Mutating a nanobody against the E. coli Pap fimbrial major pilin

The target was the Pap fimbrial major pilin of Escherichia coli: APTIPQGQGKVTFNGTVVDAPCSISQKSADQSIDFGQLSKSFLEAGGVSKPMDLDIELVNCDITAFKGGNGAKKGTVKLAFTGPIVNGHSDELDTNGGTGTAIVVQGAGKNVVFDGSEGDANTLKDGENVLHYTAVVKKSSAVGAAVTEGAFSAVANFNLTYQ

The starting nanobody, numbered sequentially along its chain, was: QVQLVESGGGLVQPGGSLRLSCAASGFSFSDPNMALLGWFRQAPGQGLEAVAAIATIIDSTYYADSVKGRFTISRDNSKNTLYLQMNSLRAEDTAVYYCAAFAFLPDDSGELFEYWGQGTLVTVSS

A model of the two together, with the target as the first chain:
Amino acid sequence: APTIPQGQGKVTFNGTVVDAPCSISQKSADQSIDFGQLSKSFLEAGGVSKPMDLDIELVNCDITAFKGGNGAKKGTVKLAFTGPIVNGHSDELDTNGGTGTAIVVQGAGKNVVFDGSEGDANTLKDGENVLHYTAVVKKSSAVGAAVTEGAFSAVANFNLTYQ
Amino acid sequence: QVQLVESGGGLVQPGGSLRLSCAASGFSFSDPNMALLGWFRQAPGQGLEAVAAIATIIDSTYYADSVKGRFTISRDNSKNTLYLQMNSLRAEDTAVYYCAAFAFLPDDSGELFEYWGQGTLVTVSS
């Protein structure tokens, strides 16, 4: 009889080389936010979760070289977020799991939209820069939504454009 | 100490209007930990129902389906007061109305302090 393997595994290696004035820290490039347990009744009454930090850390920035002194480069970055949106509510990231919930992300007091449009410019400096956002969970604004017990998840992607 | 005091309740005919006020002392509705400011009601023999609320972190409003288009929640942060404008009142709106404020604990737990007023009676009757 053939021998059975005593163990197997898979290792995946991914990376990207970019021509950009900053690198994104590994923690920021693929981060996970756990909202914990949320009260169904509180969400149903229009409540939201405690805000969780969503920081995007840019490292090894060389903005001085990027600008080069010609005035055409501003030394700024804009973020564009993408993900499944609640129909008619581009600022609500739709969740999986049938819980009737959605995620709202704010930066500088404004709701992020998840349709791929660019947000406001962020001025950058040499070295480290942190782009600060917060995320909350709320009852979905979808027509007929009801909050239902269970696990939920959502994924959003972001892109950076330097100017 | 935190205190919420409701006013503006009373007897009104069907189709009438009332404006409820809730004055807060001992804390600010603009407190960064404030999560939800709301009006809740309890009719005789019924459980507590959320009527209208403001999620202060994202500045969004909630209304129960039964009151949408008839009730308007608002606040005046300079007066530390929450309002409920109730129009086109119906007999089923008869209830004790409570003002409530929910604030996150300053830790990471996500647990809430709940502050409640004493309630004000609204009676809608011919």

The site centred on the target's helical Phe42 and Ala45 and its Gly46 to Pro51 loop, beside strands carrying Val104, Val136 and Lys138. The binder's CDR1 and CDR3 met around target Phe42, while CDR2 covered Val48. Nothing here was measured: all structures and binding outcomes were predictions.

The A55N/F104Y/L105T mutant was predicted to bind better than the start, and became the working design. Binder Asn55 kept alanine's contact with target Val48 and added a hydrogen bond to the Gly46 backbone. Binder Tyr104 hydrogen-bonded to the target's Val48 and Lys50 backbone, and the binder's Thr105 backbone bonded to Lys50. Satisfying an exposed loop's polar groups may have helped, though no single mutation could be credited.

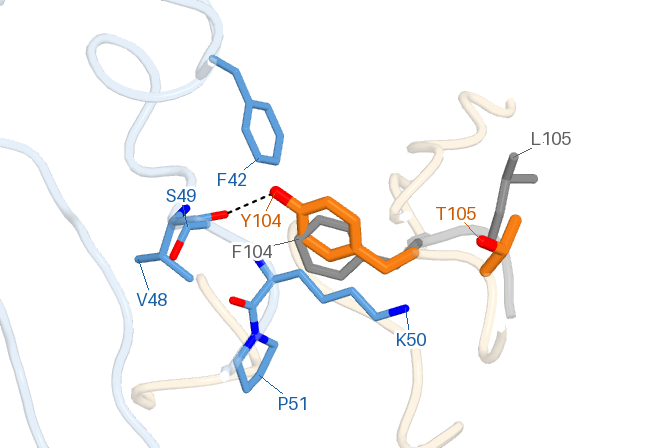
F104Y and L105T near target Val48 to Pro51, with old side chains gray, new ones orange and target residues blue. Each close-up shows one of several predicted models, with close polar atoms joined by dashes; a bond that most other predictions lack is treated as absent in the text.

For S60Y/Y62F/L112Y, the computed verdict was unfavorable. Binder Tyr60 reached target Gly46 and Lys138, where serine had no lasting contact, and the other two positions kept their partners. However, binder Thr105 lost its bond to target Lys50, and binder Tyr104 traded packing against target Ser49 for a hydrogen bond, so a CDR3 shift may have outweighed the gain.

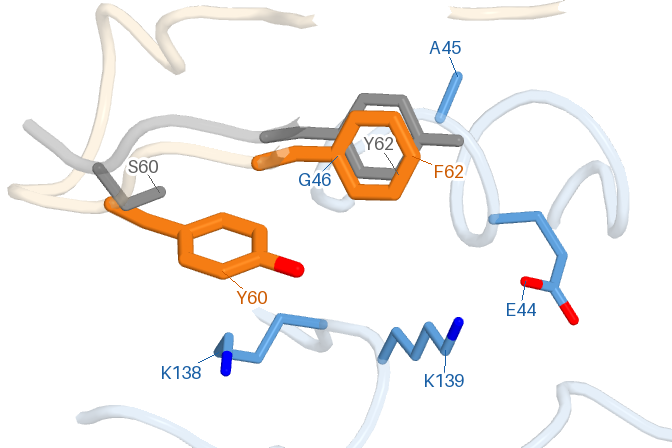
Y62F and S60Y near target Ala45, Gly46 and Lys138.

The binder bearing Y62F/Y104F/P106D was expected to stick about as well as the working design, and was not kept. Both rings held their packing without their hydroxyls, and binder Asp106, like proline, only grazed target Lys50. Binder Tyr104's hydrogen bonds disappeared at no evident net cost, suggesting they were dispensable.

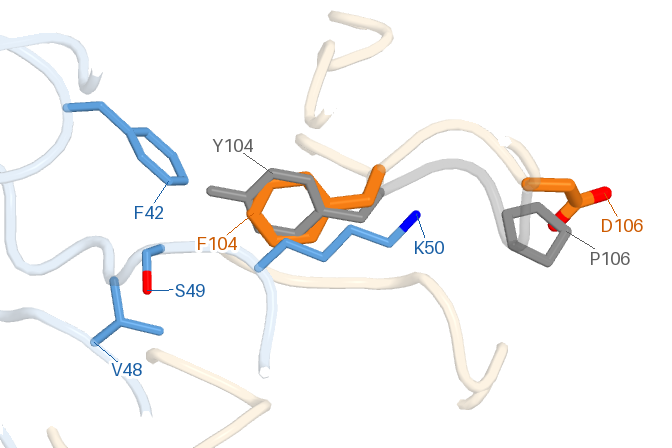
Y104F and P106D beside target Ser49 and Lys50.

Computation gave N55A/Y104F/T105G far weaker binding. No reliable complex emerged, so there were no new contacts to read. The mutations removed the side chains that hydrogen-bonded to the target loop's backbone, and glycine may also have loosened CDR3.

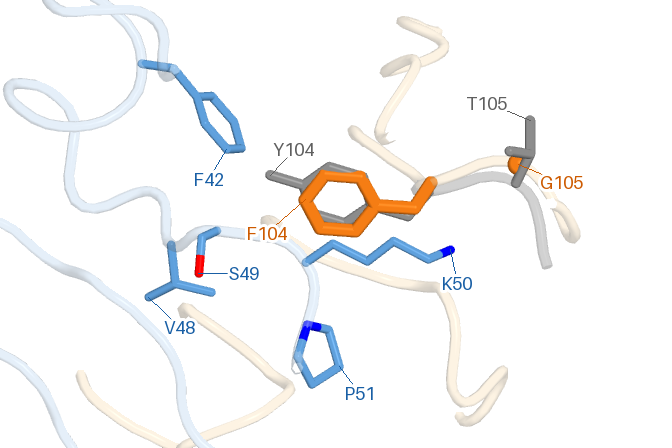
Y104F and T105G along target Val48 to Pro51.

The L36W/Y104E/T105D mutant was predicted to bind far worse. Its placement was uncertain. Binder Leu36 had rested on target Phe42 and Gly47, where tryptophan may have been too bulky. Acids near target Lys50 might look attractive, but glutamate sacrificed the ring that had lain against that lysine.

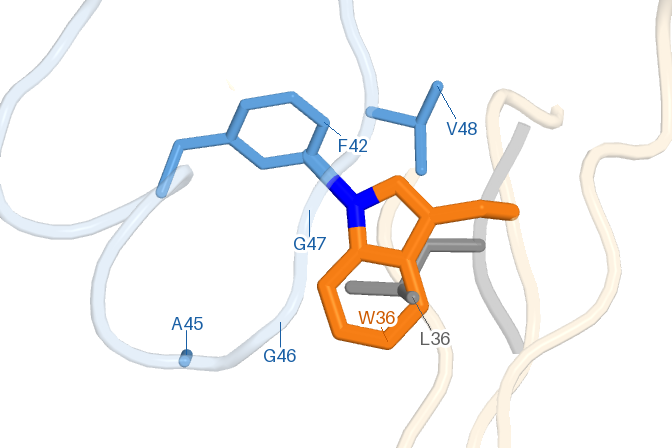
L36W beside target Phe42 and Ala45 to Val48.

For S60Y/Y62F/Y104F, the modelled verdict was slightly favorable, and it became the working design. Binder Tyr60 again reached target Gly46 and Lys138, both phenylalanines preserved the tyrosines' packing, and binder Leu36 picked up target Gly46. Since Y62F/Y104F had been neutral alongside P106D, the new ring at 60 was a plausible source of the small gain.

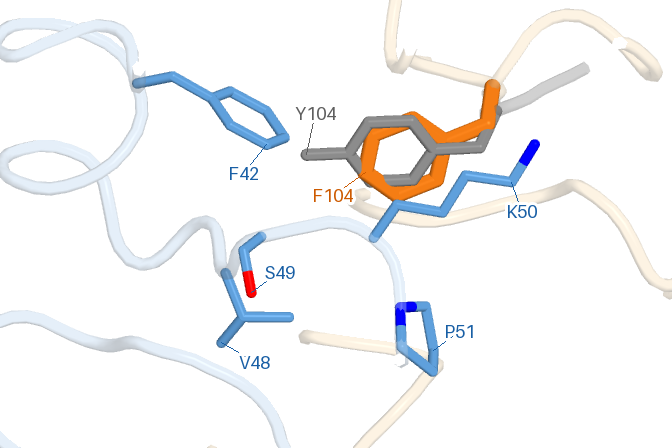
Y104F next to target Val48, Ser49 and Lys50.

The binder bearing L36F/Y60D/P106G was expected to hold less well than the working design. Binder Asp60 formed a salt bridge with target Lys138 but gave up the ring's packing, and an exposed charge pair often barely repays the cost of shedding water. Binder Phe36 kept leucine's partners and Gly106 stayed peripheral. Elsewhere, binder Ile58 gained target Val104 while binder Phe40 left target Ala45.

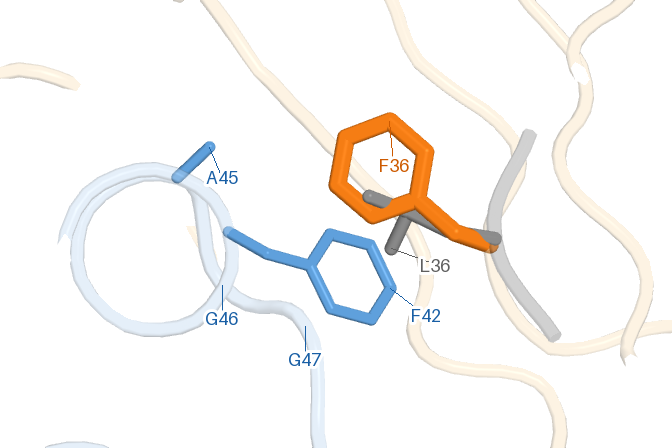
L36F by target Phe42, Ala45, Gly46 and Gly47.

Tighter binding was computed for S30G/T56N/L112Y, which became the working design. Binder positions 30 and 56 made no persistent target contact before or after, and Tyr112 replaced leucine against target Phe42. Binder Ala35 gained packing on Phe42 and a backbone-to-backbone hydrogen bond with target Val48, and binder Ile58 reached target Val104, although the binder's Asn55 and Thr105 hydrogen bonds were lost. The loops may have settled differently. L112Y had also appeared in a losing mutant, so its own contribution was unclear.

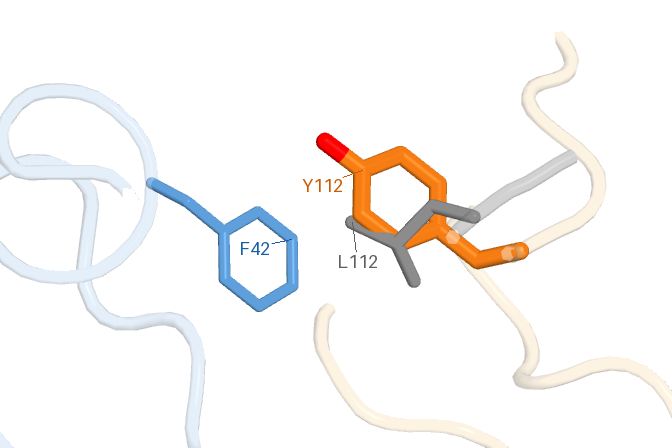
L112Y beside target Phe42.

The F62E/F102M/F104Y mutant was predicted to bind much worse. It gave no trustworthy pose. Binder Phe62 had covered target Ala45 and Gly46, which offer no positive charge for glutamate, and binder Phe102 had met target Phe42. Losing those rings seemed a likelier cause than the previously tolerated Tyr104.

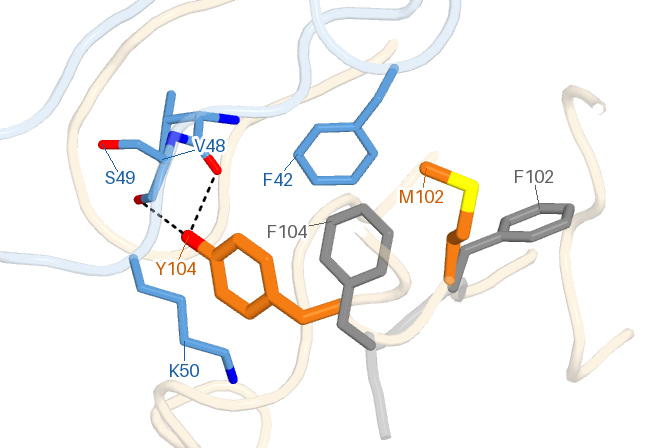
F104Y and F102M with target Phe42, Ser49 and Lys50.

For A35I/A53I/N55Y, the computed verdict was strongly unfavorable. Binder Ala35 had sat backbone to backbone with target Val48, binder Ala53 had skimmed target Ala45 and Gly46, and binder Asn55 had leaned on Val48. Enlarging them all may have crowded the target loop, though no dependable structure showed this.

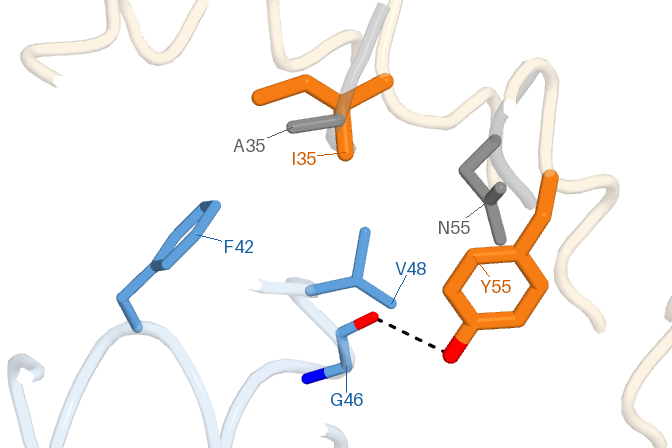
A35I and N55Y near target Phe42, Gly46 and Val48.

The binder bearing I57V/I58W/D59R was expected to stick far worse than the working design. Binder Val57 and Trp58 kept the isoleucines' partners, but Arg59 lost the backbone hydrogen bond to target Asn111. Despite gains elsewhere, binder Ala35 lost its bond to target Val48, and binder Leu36 left target Ala45 and Gly46. The altered CDR2 may have shifted CDR1's seating.

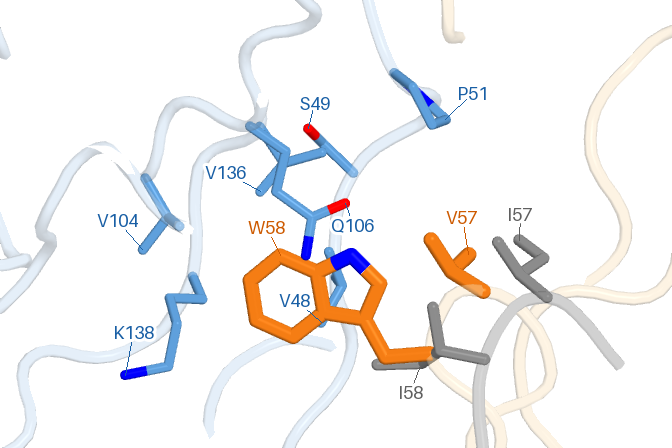
I58W and I57V with target Val48, Pro51, Val104 and Val136.

Much weaker binding was computed for Y60S/F62Y/F104Y. The binder could not be placed convincingly. Serine removed the ring that by then lay across target Gly46, Val48 and Lys138. This exactly undid an earlier slight gain, so the large penalty suggested that these positions mattered more in the newer background.

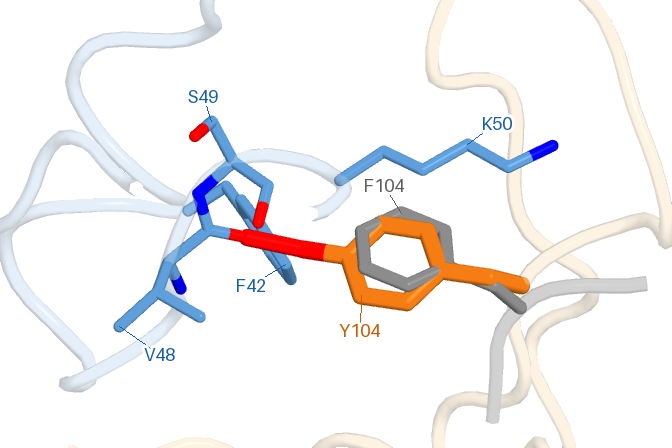
F104Y near target Val48, Ser49 and Lys50.

The A53Q/Y60Q/Y112L mutant was predicted to bind far worse. Its binding geometry was unresolved. It removed the binder's rings against target Lys138 and Phe42, and put a long polar side chain at binder position 53, where room near target Ala45 may have been limited.

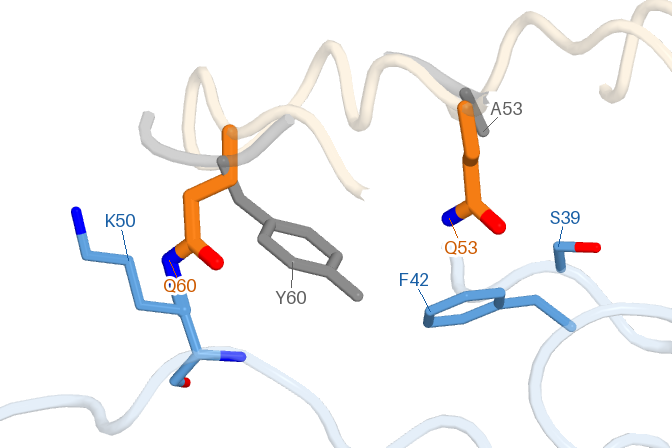
Y60Q and A53Q with target Ser39, Phe42 and Lys50.

For A53M/Y60W/G110E, the modelled verdict was strongly unfavorable. Keeping an aromatic at binder position 60 did not secure a credible pose. Binder Ala53 and Gly110 had only brushed the target, so their contacts explained little, though crowding at 53 was again possible.

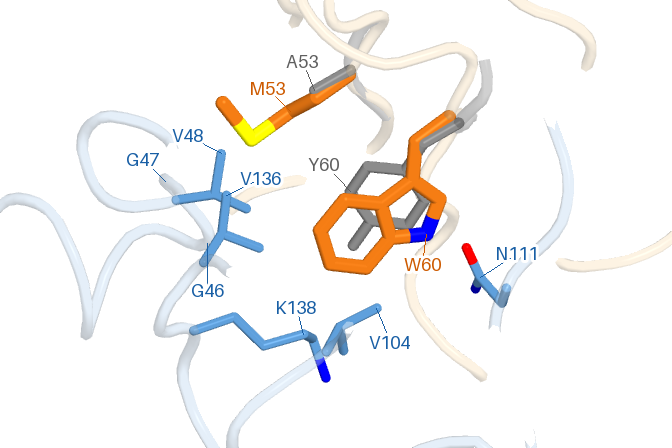
Y60W and A53M with target Gly46, Val48 and Lys138.

The binder bearing I57Q/F104Q/Y112V was expected to hold far less well than the working design. No clear docking emerged. The replaced side chains had covered the target's Val48 and Pro51, Ser49 and Lys50, and Phe42, respectively, and polar or smaller substitutes probably covered them poorly.

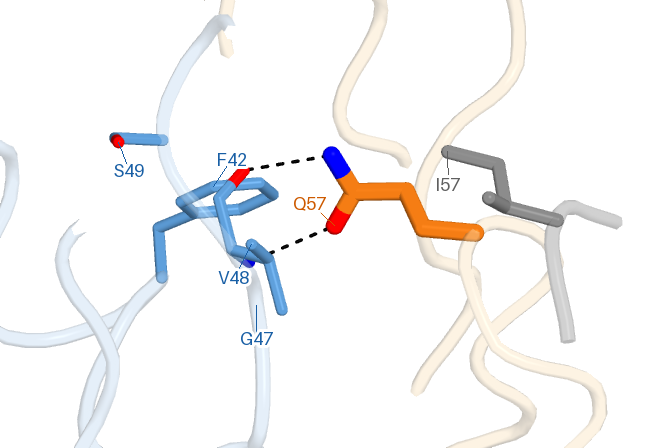
I57Q with target Gly47, Val48 and Ser49.

Computation gave N55A/Y60S/F62Y far weaker binding. With no reliable complex, the cause was uncertain, but binder Asn55 and Tyr60 had both touched target Val48, and shrinking them plausibly uncovered it. All three substitutions restored starting residues, showing that a reversion need not be safe.

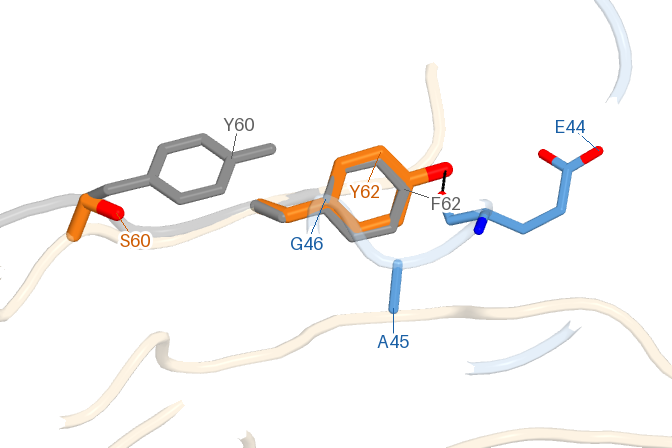
F62Y and Y60S with target Glu44, Ala45 and Gly46.

The best design overall carried S30G/A55N/T56N/S60Y/Y62F/L105T/L112Y: QVQLVESGGGLVQPGGSLRLSCAASGFSFGDPNMALLGWFRQAPGQGLEAVAAINNIIDYTFYADSVKGRFTISRDNSKNTLYLQMNSLRAEDTAVYYCAAFAFTPDDSGEYFEYWGQGTLVTVSS

It was predicted to bind far better than the start, with moderate confidence in the modelled interface.

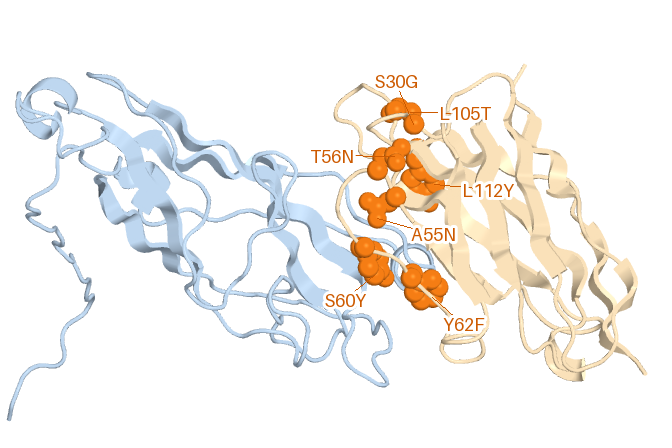
The final complex, target pale blue and binder pale orange, with side chains that differ from the start as orange spheres.

The predictions favored a mostly nonpolar grip. Binder Leu36, Phe102 and Tyr112 surrounded target Phe42, while binder Phe40, Ala50 and Phe62 covered target Ala45. The binder's aliphatic Ile57 and Ile58, with Asn55, enclosed target Val48. Tyrosine at binder position 60 spanned the target loop and Lys138, and a ring at binder position 104 lay along target Ser49 and Lys50, apparently needing no hydroxyl. The hydrogen bonds came from the binder's backbone at Ala35, Asp59 and Asp107.

The predictions disfavored mutants that enlarged binder positions 35, 36, 53 or 58, or replaced the rings at 60, 62 or 104 with acidic or other nonaromatic polar residues, even near a target lysine. Because the mutations came in groups, these were preferences inferred from combinations.